Designing a minibinder against a carboxymuconolactone decarboxylase family protein

The target, from Actinoplanes, possibly a single domain of the protein: METAYGLTRPTFDDARDAVHRVHGPDGPDVWRELAKSAGLTGTEPDAVDRLLPLMTAADPTTRLCAVALQIRITSYDCLAAAHLEIRSQT

The starting binder, 88 residues long: MKKILKKKLKKFDKFLKKIDKELEKISDKYSSPKNSKEEKAEEGLPKIEKSFKKNKKELEELLKIIIENASDEEKEILKKVIEKVKKI

Computed backbone of the complex, before any changes:
């Protein structure tokens, strides 16, 4: 698992787990419709990034998941860019 | 230098975990009313959106610490990363 300064990038599976967690028993149905609407299987390299706009447009509970995931993705991407630049100079 | 960076990274990790705890507050585990989960989500949205703004500031500070320990060439590259953070 790749890290940047101790952070890992959230995955499509992390998004699924978050939706299941906050929706409880409804989680599988909510997730199925979300993934179906996005046309994603989770194997795509940008799967979670393509999913987030659909989560943001969904119900308020799913939107909270999207905002939290976006915070982690943004944090990772910025720190990973910094890490990569420093390593490439050595 | 590494001790200061490690301390800031640990604080940043705790901040991210606090956001996860805000999500746990909307768990439907013991909700009785039909609207309770949606009401908690609507109350939580402004708090999490405010946390996103704070995340931007904390990230800028963390990058500045990284840049302080970088070579002059690395500093110019890292300044571009910081500018990207400001535009988020």
């Amino acid at each position: 698992m790749e890290t940047a300064y101790g952070l890992t990038r959230p995955t499509f599976d992390d998004a699924r787990d978050a939706v299941h967690r906050v929706h409880g028993p409804d989680g599988p149905d909510v997730w199925r419709e979300l993934a179906k609407s996005a046309g994603l299987t989770g194997t795509e390299p940008d799967a979670v990034d393509r999913l987030l706009p659909l989560m943001t447009a969904a119900d308020p509970t799913t939107r909270l998941c999207a905002v939290a995931l976006q915070i982690r993705i943004t944090s990772y991407d910025c720190l990973a860019a910094a890490h990569l630049e420093i390593r490439s100079q050595t | 230098m590494k001790k200061i960076l490690k301390k800031k990274l640990k604080k940043f990790d705790k901040f991210l975990k606090k956001i996860d705890k805000e999500l746990e507050k909307i768990s439907d585990k013991y909700s009785s009313p039909k609207n309770s989960k949606e009401e908690k989500a609507e109350e939580g949205l402004p708090k999490i959106e405010k946390s996103f703004k704070k995340n931007k500031k904390e990230l800028e500070e963390l990058l500045k610490i990284i840049i302080e320990n970088a070579s002059d060439e690395e500093k110019e590259i890292l300044k571009k990363v910081i500018e990207k953070v400001k535009k988020i």

The binder's three helices meet a largely helical site, running along the target from Pro60 to Gln89 and taking in Tyr5, Leu7 and the region around His23. Every structure here is computed, as is every gain, loss or tie in binding; nothing is measured.

Each mutant is built on the incumbent, the best design so far, and compared with it. Changed residues are always the binder's, and the partners they touch are the target's.

1. Problem: Leu16 rests against the target's Leu7 and Arg72. Is the Leu16Val mutant predicted to bind more poorly than the starting design? Solution: Yes, more poorly. No reliable pose emerges. Valine is probably too short to fill the space, and it favours helices less.

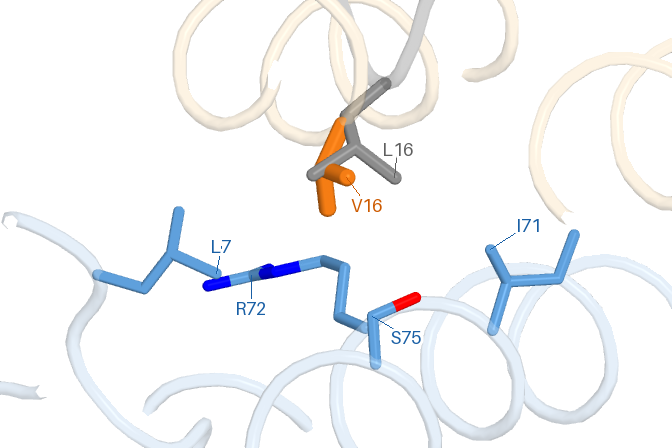
Leu16Val near target Leu7, Ile71, Arg72 and Ser75, with the old side chain gray, the new orange and target residues blue. In every panel, a dashed line is a polar contact in that particular model; a bond that most other predictions lack is treated as absent in the text.

2. Problem: Glu74 touches the target's Ile86 and Gln89. What's the verdict on Glu74Gln? Solution: Favourable: predicted binding improves, and this becomes the incumbent. Gln74 lies against Glu85 and Gln89, hydrogen-bonding to the Glu85 backbone. Exchanging a negative charge for a hydrogen-bond donor plausibly suits this acidic neighbour.

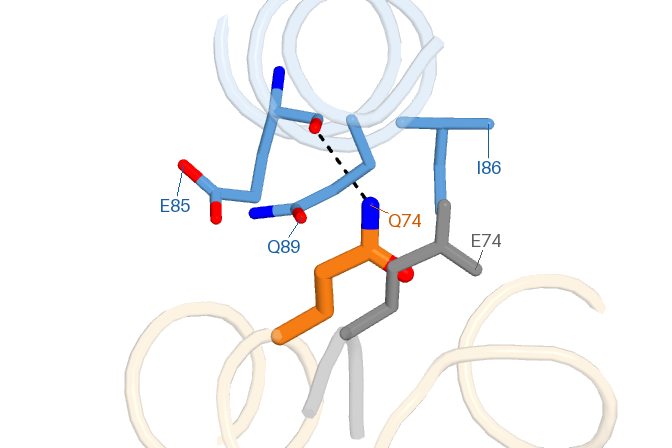
Glu74Gln with target Glu85, Ile86 and Gln89.

3. Problem: Val81 sits against the target's Cys78. Does Val81Ala leave the target bound more firmly? Solution: No, less firmly in the prediction. Alanine only grazes Cys78, suggesting that valine's extra bulk supplies useful packing.

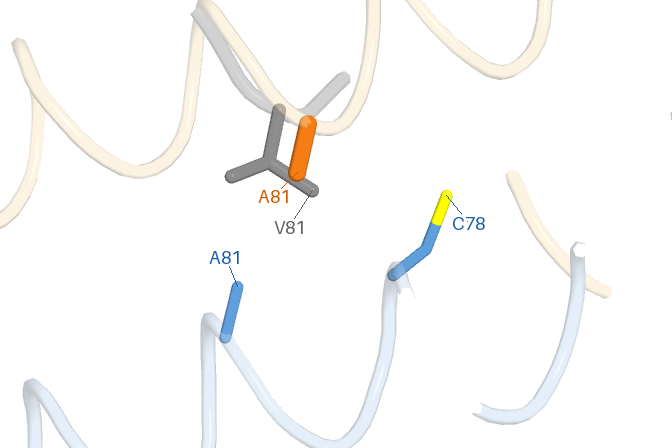
Val81Ala with target Cys78 and Ala81.

4. Problem: Glu49 has no consistent partner, while Gln74 bonds to the target's Glu85. Is the Glu49Pro, Gln74Glu mutant a poorer binder? Solution: Yes, it is predicted to be far poorer, and its placement is uncertain. Proline likely disrupts the second helix, but the earlier gain at 74 is also undone.

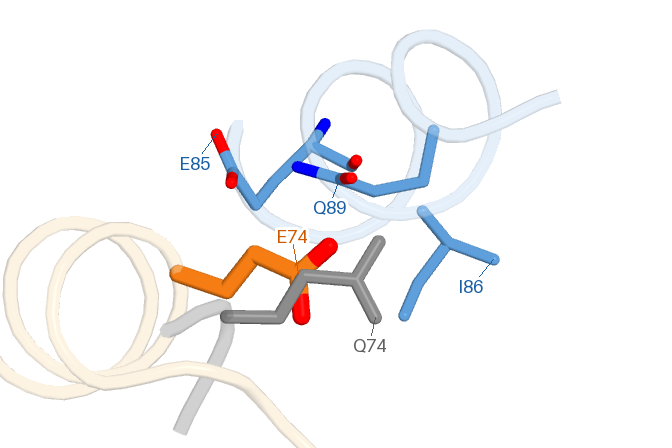
Gln74Glu laid onto the earlier pose, with target Glu85, Ile86 and Gln89.

5. Problem: Gln74 meets the target's Glu85 and Gln89. What's the verdict on Gln74Ile? Solution: Unfavourable, with weaker predicted binding. Isoleucine keeps no lasting contact, and the binder's Asn55 loses its hold on target Ile71 and Ser75. A side chain unable to hydrogen-bond seems ill suited here.

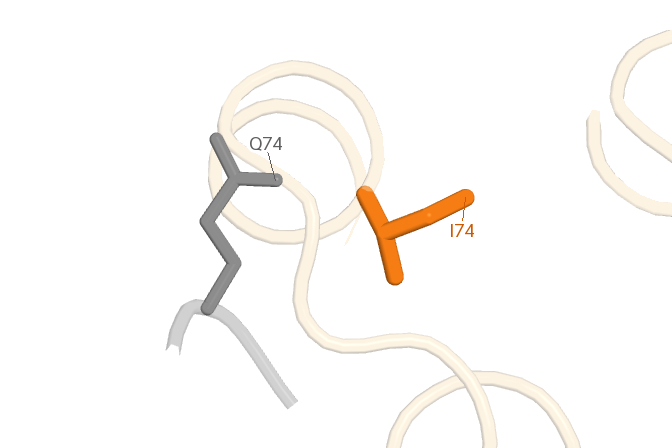
Gln74Ile, with the old binder laid onto the new pose and no target residue close enough to draw.

6. Problem: Ile48 rests on the target's Leu64 and Val67, and Gln74 bonds to Glu85. Do Ile48Leu and Gln74Leu together give a firmer hold? Solution: No, the computed hold is far weaker, with no trustworthy pose. Altered branching at 48 or lost hydrogen bonding at 74 could be responsible.

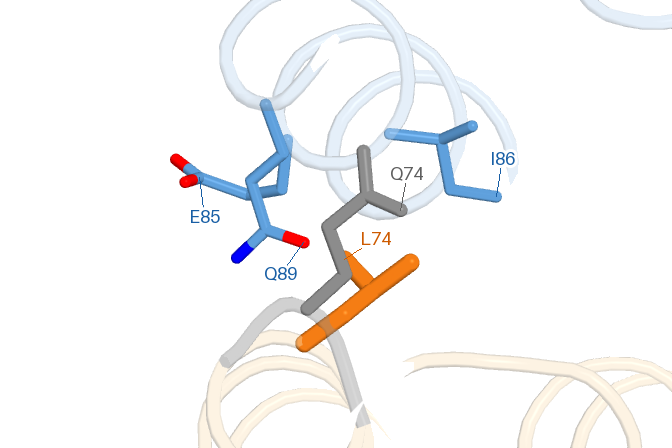
Gln74Leu with target Glu85, Ile86 and Gln89.

7. Problem: Leu16 contacts the target's Leu7 and Arg72. Is Leu16Gln a poorer binder than the incumbent? Solution: Yes, a poorer one by prediction. Glutamine merely brushes Ile71, Arg72 and Ser75. Together with valine's result, this suggests the position needs both leucine's reach and its hydrophobicity.

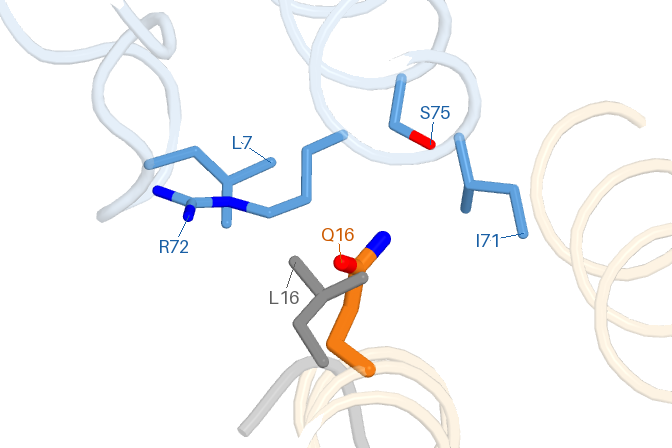
Leu16Gln with target Leu7, Ile71, Arg72 and Ser75.

8. Problem: Glu38 lies near the target's similarly charged Asp59, and Gln74 meets Glu85 and Gln89. What's the verdict on Glu38Asp with Gln74Ser? Solution: Favourable: modelled binding improves, and both changes are kept. Asp38 remains near Asp59 but now touches Pro60 and hydrogen-bonds to Thr61, while Ser74 hydrogen-bonds to Glu85 and Gln89. Either short polar side chain may account for the gain.

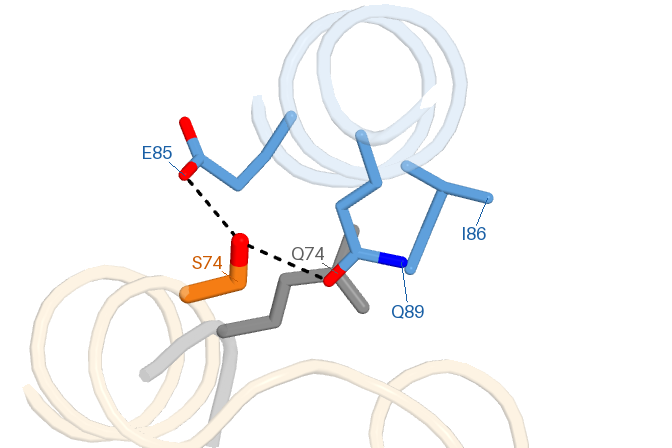
Gln74Ser with target Glu85, Ile86 and Gln89.

9. Problem: Ile77 leans on the target's Glu85. I'm curious whether Ile77Phe holds the target more firmly. Solution: No, about as firmly in the model, so isoleucine stays. The ring also reaches target Ala81, but this position apparently tolerates bulk without rewarding it.

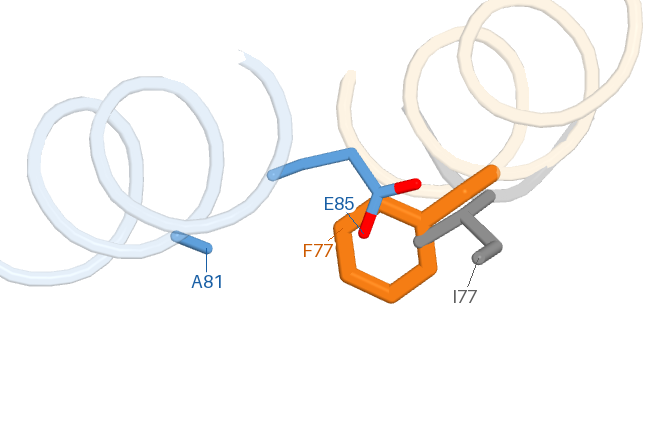
Ile77Phe with target Ala81 and Glu85.

10. Problem: Leu59 nestles against the target's Cys78 and Leu79. Is Leu59Gly a poorer binder? Solution: Yes, far poorer, the prediction says. The contacts vanish and the pose shifts, pulling the binder's Phe12 and Leu16 off their partners. Glycine probably both leaves a cavity and loosens the helix.

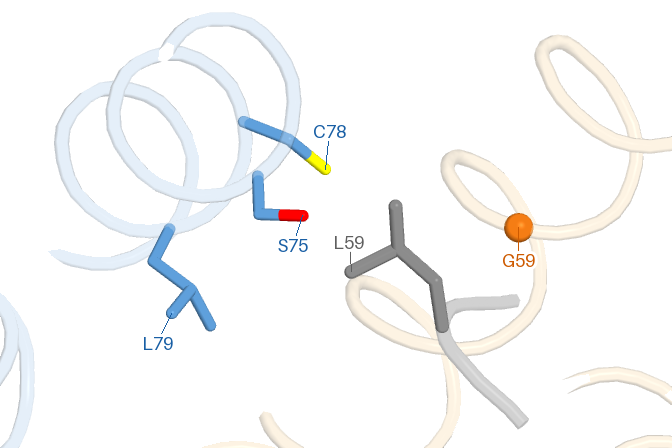
Leu59Gly with target Ser75, Cys78 and Leu79.

11. Problem: Glu24 skims the target's Arg21, and Leu59 meets Cys78 and Leu79. What's the verdict on Glu24Leu with Leu59Ile? Solution: Unfavourable: binding is expected to weaken. Leu24 settles against Arg21, but Ile59 touches Ser75 in place of leucine's partners. Side-chain shape at 59 may matter, though the lost charge at 24 could too.

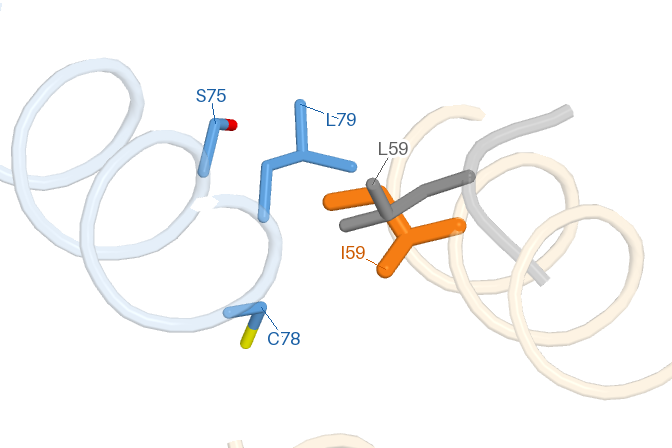
Leu59Ile with target Ser75, Cys78 and Leu79.

12. Problem: Glu24 is just within reach of the target's Arg21, and Leu63 touches Cys78. Do Glu24Ala and Leu63Met tighten binding? Solution: No, they are predicted to loosen it. Ala24 has no regular partner, and Met63 moves to Ala82. A backbone hydrogen bond from binder Asp28 to Arg21 also disappears. Neither change can be blamed alone.

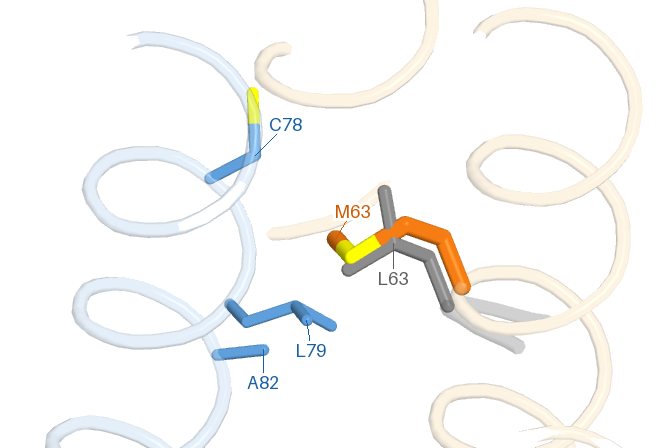
Leu63Met with target Cys78, Leu79 and Ala82.

13. Problem: Leu45 lies across the target's Arg63, Leu64 and Val67. Is Leu45Phe a poorer binder? Solution: Yes, computed binding is poorer. Phenylalanine keeps Arg63 and Leu64 but loses Val67, and the binder's Leu23 and Ile26 also shed contacts. The ring may wedge the surfaces apart.

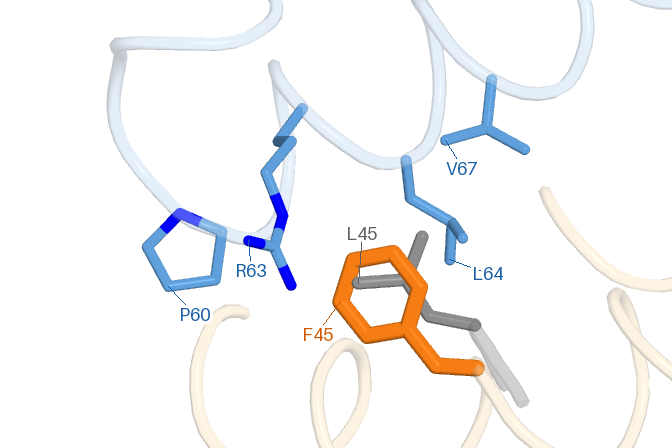
Leu45Phe with target Pro60, Arg63, Leu64 and Val67.

14. Problem: Glu24 makes only glancing contact with the target's Arg21. What's the verdict on Glu24Asp? Solution: Favourable: predicted binding strengthens, giving a new incumbent. Asp24 forms a salt bridge with Arg21, and binder Leu23 gains contact with Val22. The charge is unchanged, so the shorter side chain presumably positions it better.

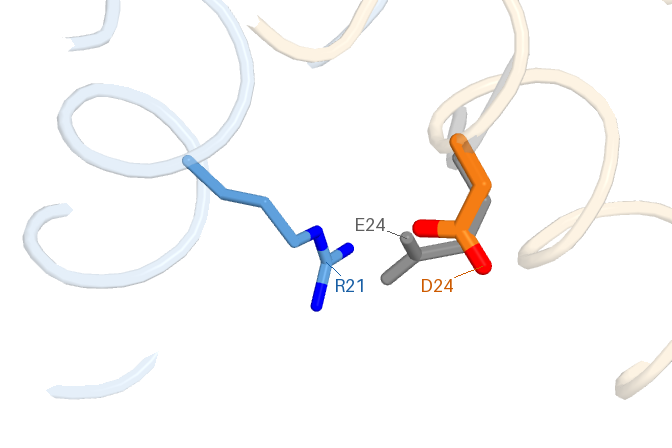
Glu24Asp with target Arg21.

15. Problem: Ile19 touches the target's Ala68 and Ile71, while Leu59 now spans Thr74, Ser75, Cys78 and Leu79. Is the target held more firmly after Ile19Pro and Leu59Lys? Solution: No, far less firmly by prediction. Pro19 retains only Ala68, and Lys59 hydrogen-bonds to Thr74 but loses Leu79. A distorted helix and a charge in a hydrophobic patch are both plausible causes.

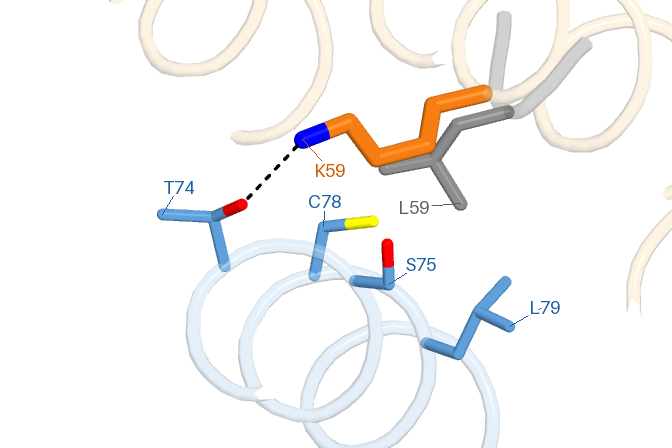
Leu59Lys with target Thr74, Ser75, Cys78 and Leu79.

16. Problem: Leu23 fits against the target's Val22, Leu64 and Ala68, and Lys34 hardly reaches Asp59. Is the Leu23Trp, Lys34His mutant a poorer binder? Solution: Yes, it is modelled as poorer. Tryptophan adds Ala18, Arg21, Cys65 and Leu69 to its partners, while His34 finds none. The broader contact doesn't explain the decline; crowding at 23 or the lost charge at 34 might.

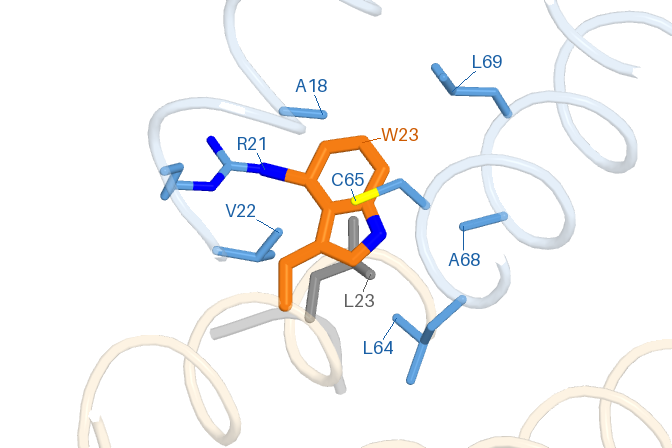
Leu23Trp with target Ala18, Arg21, Val22, Leu64, Cys65, Ala68 and Leu69.

17. Problem: Phe52 and Asn55 both touch the target's Ile71, and Asn55 hydrogen-bonds to Ser75. What's the verdict on Phe52Lys with Asn55Gln? Solution: Strongly favourable: predicted binding improves greatly, and both changes are carried forward. Lys52 still lies against Ile71, presumably through its hydrocarbon stem. Gln55 keeps asparagine's contacts and adds hydrogen bonds to Thr74 and the Ile71 backbone. Its longer reach is a likely contributor, but neither change is tested alone.

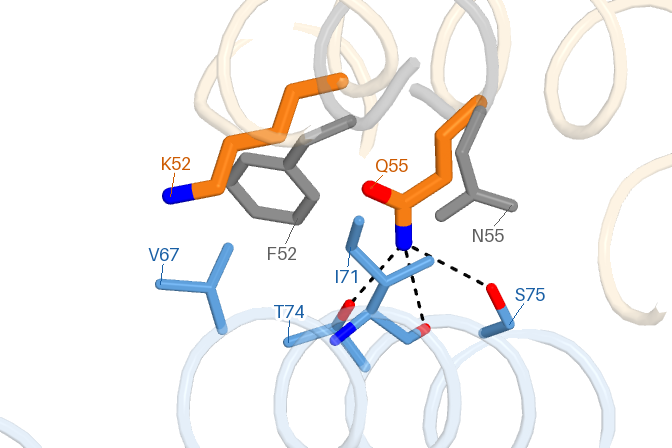
Phe52Lys and Asn55Gln with target Val67, Ile71, Thr74 and Ser75.

18. Problem: Ser27 brushes the target's Arg21 and Val22, and Ile88 grazes Thr74. Would Ser27Ala with Ile88Leu bind more firmly? Solution: No, expected binding is about the same, and the incumbent stands. Ala27 sits closer against Arg21 and Leu88 against Thr74, but these loop contacts seem to add little.

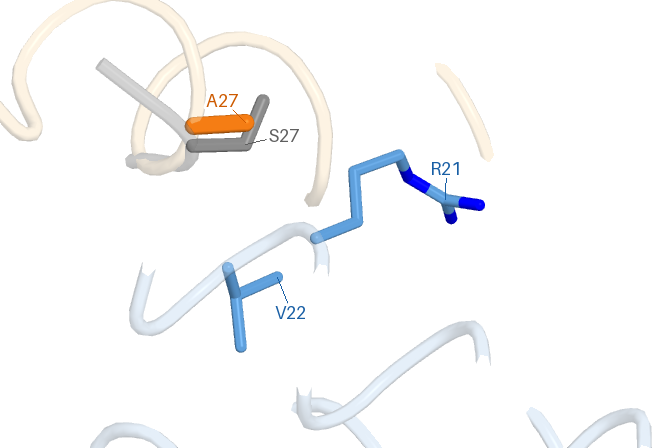
Ser27Ala with target Arg21 and Val22.

19. Problem: Gln55 hydrogen-bonds to the target's Thr74, Ser75 and Ile71 backbone. Is Gln55Arg a poorer binder? Solution: Yes, it is predicted to be far poorer, and no dependable pose is found. The long, charged arginine probably cannot fit where the neutral amides do.

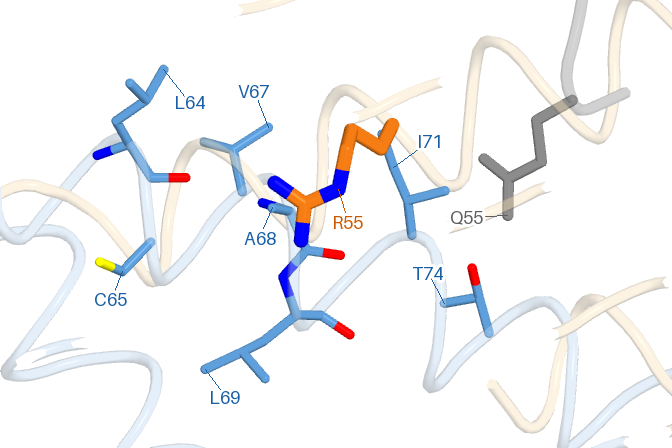
Gln55Arg laid onto the earlier pose, with target Leu64, Cys65, Val67, Ala68, Leu69, Ile71 and Thr74.

The best design overall is mutant 17, which carries Glu24Asp, Glu38Asp, Phe52Lys, Asn55Gln and Glu74Ser. Its interface is confidently modelled, and its predicted binding is far better than the starting design's.

Its sequence is: MKKILKKKLKKFDKFLKKIDKELDKISDKYSSPKNSKDEKAEEGLPKIEKSKKKQKKELEELLKIIIENASDESKEILKKVIEKVKKI

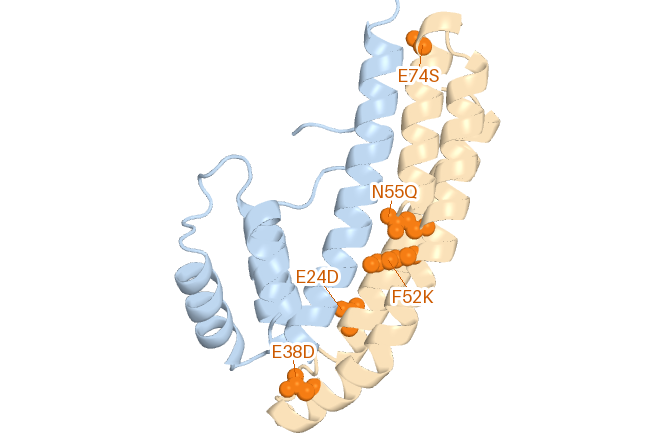
The final complex, with the target pale blue, the binder pale orange and side chains that differ from the start as orange spheres.

What does this target want? The predictions favour medium-sized hydrophobic side chains along its long helical face: binder Leu16 against target Leu7 and Arg72, Leu45 against Arg63 and Leu64, Leu59 against Ser75 and Leu79, and Val81 against Cys78.

Around that packing, they favour polar groups of suitable length. Binder Asp24 pairs with target Arg21, and Gln55, introduced with Lys52, bonds along target Ile71 to Ser75. A neutral hydrogen-bond donor at binder position 74 suits target Glu85 and Gln89, and Asp38, introduced with Ser74, reaches target Thr61.

They disfavour trimming the binder's hydrophobic anchors, or placing glutamine at 16, an aromatic ring at 45, arginine at 55 or a hydrophobic residue at 74. Proline within a helix also looks risky, although it is only tried alongside other changes.